Student: How does a binder grip a helical surface where exposed aromatic rings lie among many acidic side chains? The target is a TerB family tellurite resistance protein from a Saprospiraceae bacterium.

Target sequence: MNKQRKPEAFYQKLAYLFYAVADADGKVEKKELVKLHEEVLAIWKAIDDSVDEFNTDLSFEIEAVFDWLEENQFSYKDALTEFKDYALEHRSLFDAEIRSKIMHTCRELAGVYRSISLQEENILHDIDRFLEIL

Starting minibinder: SIERIERRIEEIEEILEVLEEEYEEYKKELKEAIKEGDDDAQEEAFEILRRLKKQIVKLQLTKEMLEKELKALQ

In silico complex, binder last:
Amino acid sequence: MNKQRKPEAFYQKLAYLFYAVADADGKVEKKELVKLHEEVLAIWKAIDDSVDEFNTDLSFEIEAVFDWLEENQFSYKDALTEFKDYALEHRSLFDAEIRSKIMHTCRELAGVYRSISLQEENILHDIDRFLEIL
Amino acid sequence: SIERIERRIEEIEEILEVLEEEYEEYKKELKEAIKEGDDDAQEEAFEILRRLKKQIVKLQLTKEMLEKELKALQ
Repeated sequence: MNKQRKPEAFYQKLAYLFYAVADADGKVEKKELVKLHEEVLAIWKAIDDSVDEFNTDLSFEIEAVFDWLEENQFSYKDALTEFKDYALEHRSLFDAEIRSKIMHTCRELAGVYRSISLQEENILHDIDRFLEIL
Repeated sequence: SIERIERRIEEIEEILEVLEEEYEEYKKELKEAIKEGDDDAQEEAFEILRRLKKQIVKLQLTKEMLEKELKALQ
């Protein structure tokens, strides 16, 4: 079975999730933006079914949408709901490898500071449980 | 207020049309640069595409937000 390319919406909705984790404490800071960029380059740029250079531009949407959500002070709870709704509607896009990569990036974003807040622990636990039953 | 939202949406649509057209043109330039093995041209086209995509996505999202606001007023 050939891997299929992820649709544009997949990358856009990942940004909603990552924003929700980053904004759970009520503020997104520069360290989180830098960490997101590192995760896009290390993980998300390479998840397409090929290293076709046309496909690498879709991963830039993670950062573009994240920036937009932050600029507009979007509710982190609404952002989490947007992601969950998308994932439930598109379960086949979220295999075990993708779910593992998602949890990794979420943990990296929450761990930008040395201590993880109670709010971050709660949202990470919620996401982990959601992805397990997806 | 409705008229201002409608005007703003129309402005965004006009800008998006231009940006999407530019995006497609630079995709063609990237494809040619790859085919020719021109590393400098590839890097230049890629950075332009990256910037254009950010602009396009942000405008699309702003338009969607404005469309929701407009629907709520009607």

Tutor: Burying a ring is favorable, but burying a carboxylate without a partner is costly, so shape and charge both need attention. The starting binder has two helices, and the second makes most of the contacts, along a target stretch that includes Phe60, Glu61, Glu63, Ala64, Asp67, Trp68 and Glu71. All structures and outcomes here are computed predictions, untested by experiment.

Student: What happens in the first trial, with Val57Asn in the binder's second helix?

Tutor: Predicted affinity falls, and the variant cannot be placed on the target with confidence. Valine packs against target Glu61 and Ala64. Asparagine is similar in size, but its amide needs hydrogen bonds, which this snug spot may not supply. Valine stays.

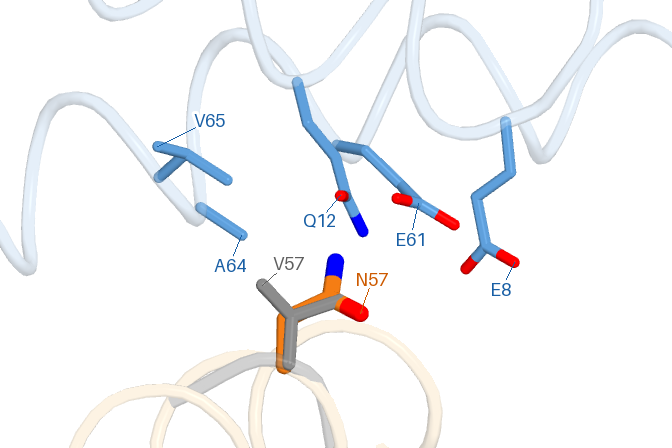
Val57Asn is overlaid on the earlier pose near target Glu61, Ala64 and Val65, with the old side chain gray, the new one orange and target residues blue. Throughout, dashed lines are the polar contacts of just the one model drawn; the discussion ignores those that don't recur across predictions.

Student: And Lys27Asn, in the first helix?

Tutor: Predicted affinity rises, and this becomes the working design. Both lysine and asparagine only graze target Phe54, while binder Ile34 loses its packing against target Glu53. These contacts do not explain the gain.

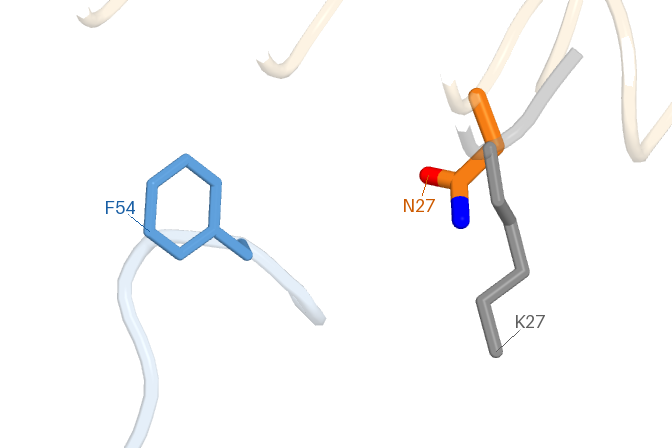
Lys27Asn is shown with target Phe54.

Student: What does Lys58Tyr do in the second helix?

Tutor: It decreases predicted affinity, so lysine remains. Lysine lies against target Trp68 and forms a salt bridge with Glu71. Tyrosine still packs on the tryptophan but offers Glu71 a neutral hydrogen bond. In this setting, that may be too little to repay the lost charge pair.

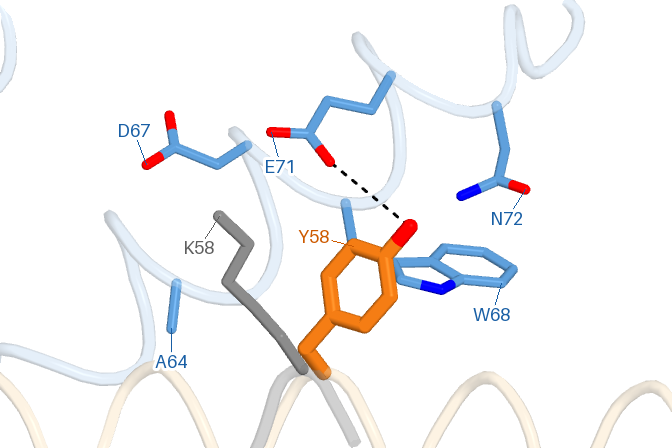
Lys58Tyr is shown with target Asp67, Trp68 and Glu71.

Student: How does Lys31Val fare in the first helix?

Tutor: Predicted affinity falls, and the substitution is dropped. The long lysine side chain rests on target Phe54, whereas valine makes no lasting contact. Binder Lys58 gains packing on target Asp67, but valine's shorter reach, or its weaker preference for helices, may matter more.

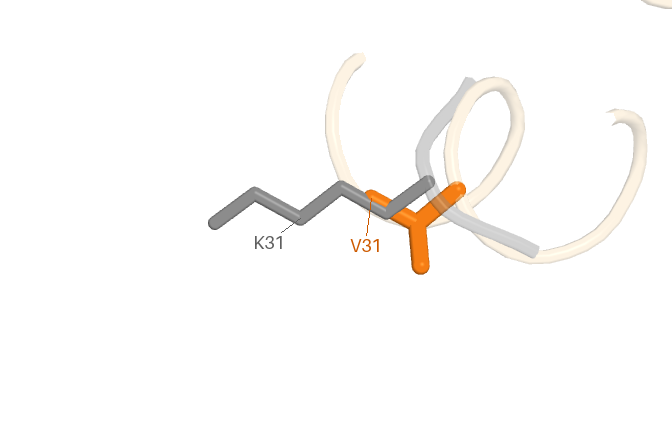
Lys31Val is shown with the old binder overlaid on the new pose and no target residue close enough to draw.

Student: What about reversing a charge in the second helix with Lys53Glu?

Tutor: Predicted affinity falls sharply, and no reliable pose emerges. Lys53 packs against target Asp57 and Glu61 and forms salt bridges with both. A glutamate would bring negative charge to those carboxylates, probably turning attraction into repulsion. Lysine is retained.

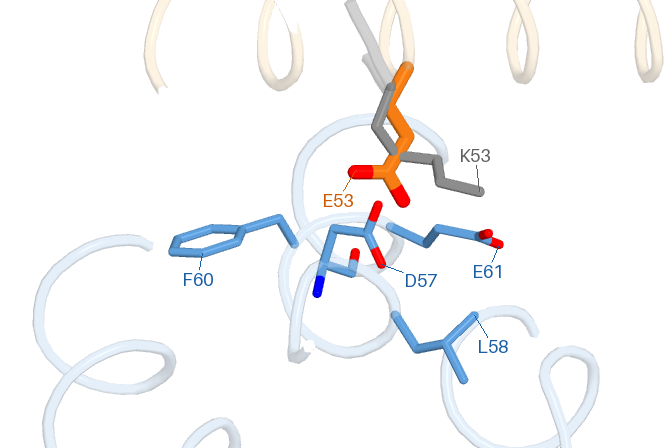
Lys53Glu is shown with target Asp57, Phe60 and Glu61.

Student: The next trial pairs Leu30Tyr with Arg50Glu, one in each helix. What follows?

Tutor: Predicted affinity decreases, and the pair is discarded. Leu30 only brushes target Phe54, and tyrosine has no steady contact. Glu50 packs on target Phe60 as arginine does, but puts a negative charge near Glu63. The salt bridge to target Asp67 also passes from binder Lys54 to Lys58. Repulsion is a plausible cause, though this trial cannot separate the substitutions.

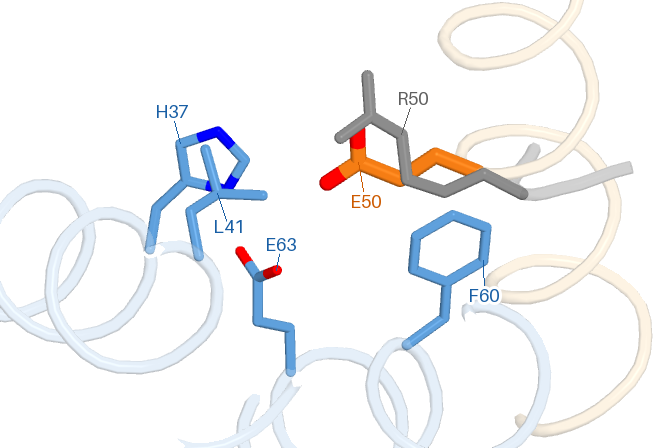
Arg50Glu is shown with target His37, Phe60 and Glu63.

Student: What if the charge is kept, as in Lys58Arg?

Tutor: There is a large fall in predicted affinity, so lysine stays. Arginine makes only glancing contact with target Trp68 and Glu71, losing lysine's packing and salt bridge, although binder Arg50 gains packing on target His37. Positive charge alone seems insufficient at position 58, where the broad guanidinium group may fit poorly.

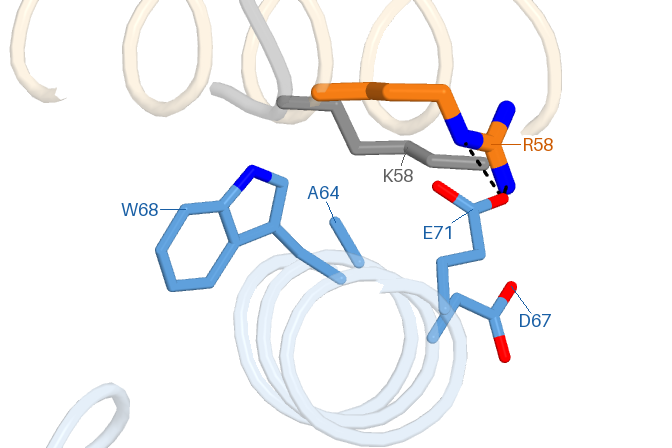
Lys58Arg is shown with target Asp67, Trp68 and Glu71.

Student: And Ile34Met in the first helix, together with Leu61Gly in the second?

Tutor: Predicted affinity decreases steeply, with no dependable pose, and neither is kept. In the working design, Ile34 packs on target Phe54, and Leu61 on target Val65 and Trp68. Glycine removes a nonpolar side chain and tends to loosen helices, making it a reasonable suspect, but methionine's share is unknown.

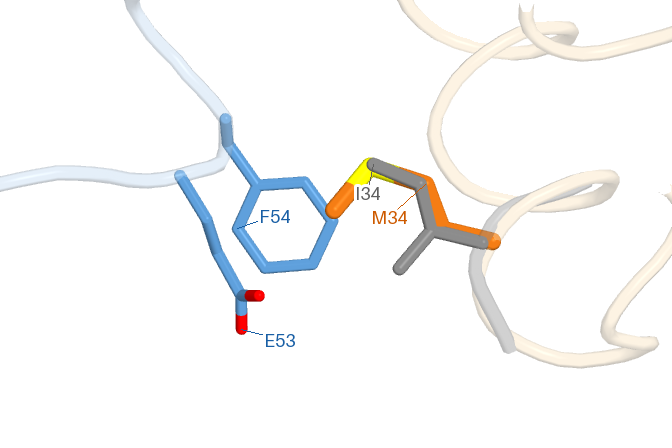
Ile34Met is overlaid on the earlier pose near target Glu53 and Phe54.

Student: What does Leu30Tyr do by itself?

Tutor: Predicted affinity increases, and Tyr30 joins the working design. Leucine's faint touch on target Phe54 gives way to no steady contact, so any benefit is presumably indirect. Elsewhere, binder Lys54 gains packing and a salt bridge with target Glu63. This result also points to Arg50Glu as the harmful member of the earlier pair.

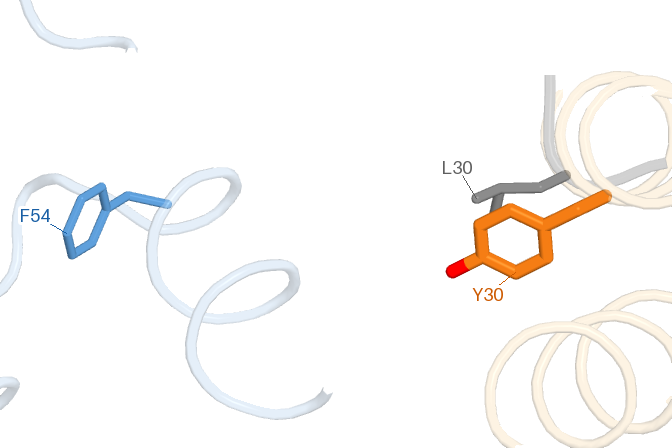
Leu30Tyr is shown with target Phe54.

Student: What comes of combining Asn27Arg with Lys58Tyr?

Tutor: Predicted affinity rises, and both are carried forward. Asn27 has no steady contact, while arginine reaches target Asp57 and forms a salt bridge. Tyr58 gives up lysine's salt bridge, but packs against target Asp67, Trp68 and Glu71, hydrogen bonding to Glu71 and the backbone of Trp68. Binder Tyr23 and Val57 gain packing, while binder Lys53 and Lys54 lose their salt bridges to target Glu61 and Glu63, respectively.

Student: Why would tyrosine be acceptable now?

Tutor: The binder now also has Tyr30 and Arg27, and may sit in a way that suits the ring. Alternatively, arginine may outweigh a continuing cost of tyrosine. Neither substitution is isolated in this background, so the credit belongs to the pair.

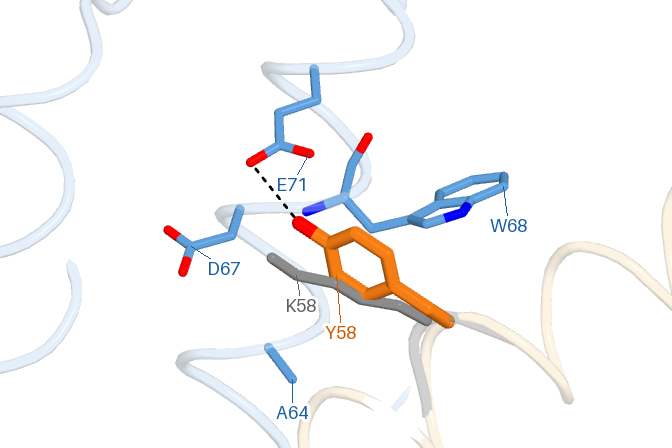
Lys58Tyr is shown with target Ala64, Asp67, Trp68 and Glu71.

Student: How about Glu17Val in the first helix with Lys54Arg in the second?

Tutor: Predicted affinity falls a long way, and the pair is set aside. Neither side chain at position 17 holds a contact with the target. Arg54 preserves lysine's packing on target Ala64 and its salt bridge to Asp67. Other contacts rearrange: binder Lys53 loses its salt bridge to target Glu8, and Val57 and Tyr58 lose some packing, while Lys31, Phe46 and Arg50 gain some. The trial cannot assign blame.

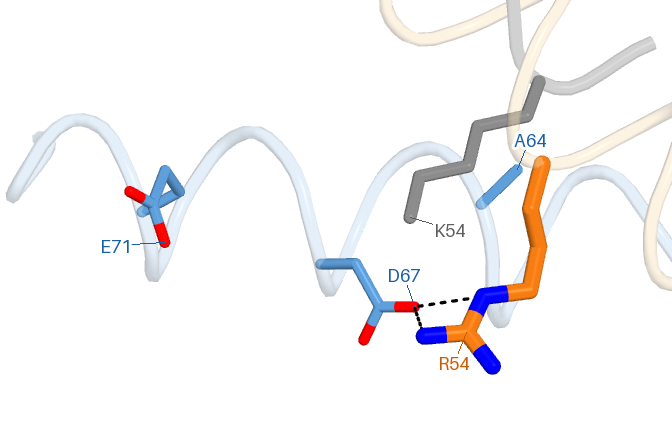
Lys54Arg, from the paired substitution, is shown with target Ala64, Asp67 and Glu71.

Student: And Lys54Arg alone?

Tutor: Again the decrease in predicted affinity is large, so this substitution suffices to do the damage, and lysine stays. The contacts with target Ala64 and Asp67 persist. However, binder Lys53 again loses target Glu8, Leu49 leaves target Phe60, and Val57 leaves target Val65, while binder Lys31 and Phe46 gain packing. The bulkier arginine may shift the whole binder.

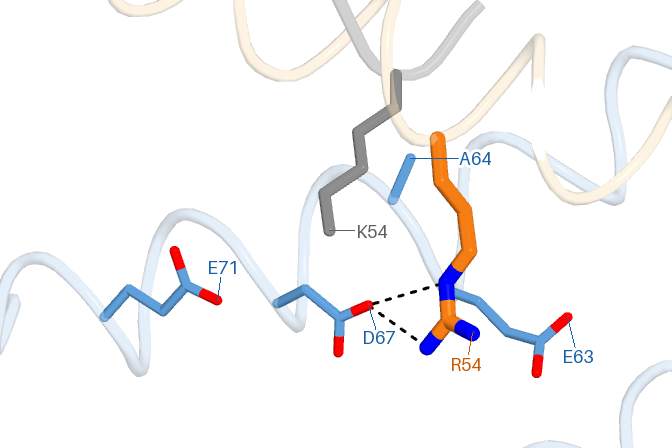
Lys54Arg is shown with target Glu63, Ala64 and Asp67.

Student: What is the result of Arg50Met?

Tutor: Predicted affinity decreases greatly, and arginine is kept. Methionine still packs on target Phe60 and adds His37, but cannot replace the salt bridge to Glu63. Binder Lys53 also switches its salt bridge from target Glu8 to Glu61. Taken with Arg50Glu, this suggests that the position needs positive charge as well as packing.

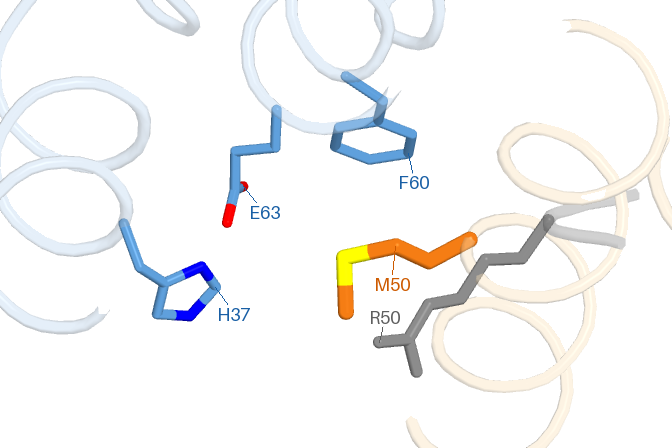
Arg50Met is shown with target His37, Phe60 and Glu63.

Student: What happens with Val57Met?

Tutor: A steep fall in predicted affinity rules it out, and its pose is uncertain. Valine now nestles against target Glu61, Ala64 and Val65, where methionine may simply be too long. Since polar asparagine also fares poorly, the spot seems to need something both compact and nonpolar.

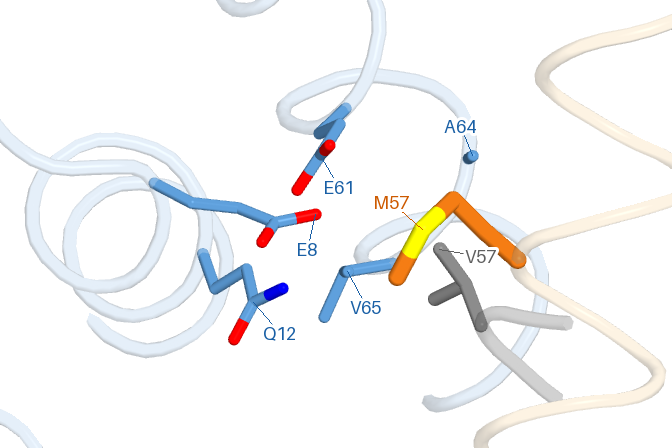
Val57Met is overlaid on the earlier pose near target Glu61, Ala64 and Val65.

Student: And Gln60Met, also in the second helix?

Tutor: Predicted affinity is essentially unchanged, and the working design keeps glutamine. Its hydrogen bonds to target Glu8 and Gln12 are exchanged for methionine packing on Glu8. Binder Lys53 gains a salt bridge to target Glu61, but Val57 loses packing there, and binder Glu20 comes near the like charge of target Glu8. The gains and losses may cancel.

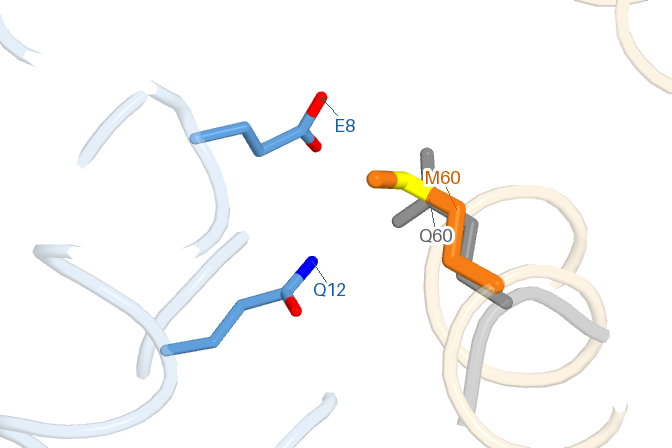
Gln60Met is shown with target Glu8 and Gln12.

Student: What does Phe46Asp do, earlier in that helix?

Tutor: Predicted affinity falls, so phenylalanine remains. Its ring packs against target Phe60, which the short, charged aspartate scarcely reaches. Binder Tyr58 also loses its hydrogen bond to the backbone of target Trp68. Losing nonpolar cover over Phe60 is a likely cost.

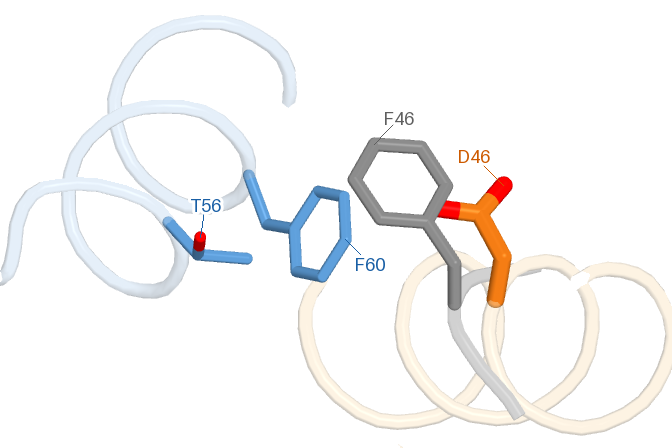
Phe46Asp is shown with target Thr56 and Phe60.

Student: And Leu61Pro?

Tutor: Predicted affinity decreases sharply, without a trustworthy pose, and leucine stays. Leu61 packs against target Tyr16 and Trp68. Proline lacks both leucine's reach and the backbone hydrogen that a helix needs, so it probably disrupts packing and helix together. Glycine in the earlier pair could suffer from similar problems.

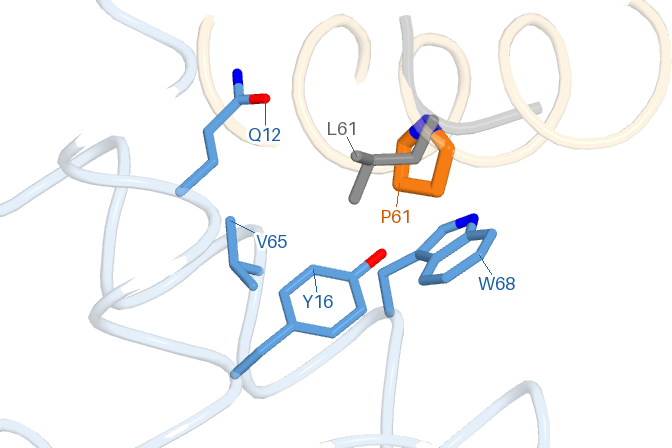
Leu61Pro is overlaid on the earlier pose near target Tyr16, Val65 and Trp68.

Student: Which design is best overall?

Tutor: The one that differs from the start by Lys27Arg, reached by way of asparagine, Leu30Tyr and Lys58Tyr. Its predicted affinity is far higher, and its interface is modelled with confidence.

Final sequence: SIERIERRIEEIEEILEVLEEEYEEYRKEYKEAIKEGDDDAQEEAFEILRRLKKQIVYLQLTKEMLEKELKALQ

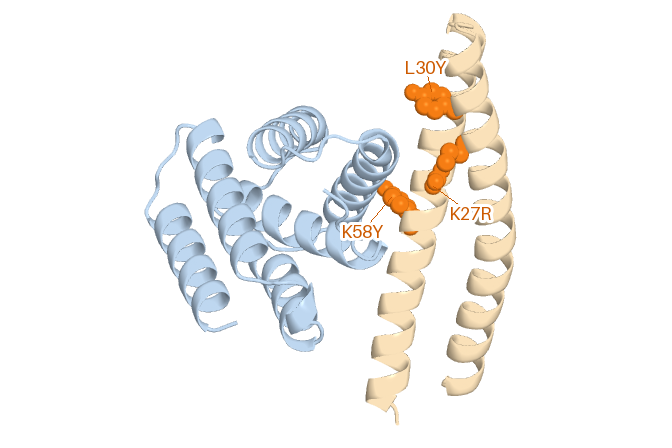
The final complex is shown with the target pale blue, the binder pale orange and the side chains that differ from the start as orange spheres.

Student: So what does this target want from a binder?

Tutor: The predictions favor an intact second helix with well-fitted nonpolar side chains: Phe46 and Leu49 on target Phe60, compact Val57 against target Ala64 and Val65, and Leu61 and Met65 on target Trp68, though Leu49 and Met65 are never varied.

Around these, they favor particular positive side chains facing the target's acids: binder Arg50 at Glu63, Lys53 near Glu8 and Glu61, and Lys54 at Asp67. Arg27 at target Asp57 and Tyr58 at target Trp68 and Glu71 are favored as a pair. Tyr30 helps without a steady contact, Lys31 is preferred to valine, and position 60 accepts glutamine or methionine.

The predictions argue against acidic residues at binder positions 46, 50 and 53, loss of charge at 50, a polar or longer side chain at 57, and helix breakers at 61. They also disfavor arginine in place of lysine at 54 or 58, where matching the charge without matching the shape appears not to be enough.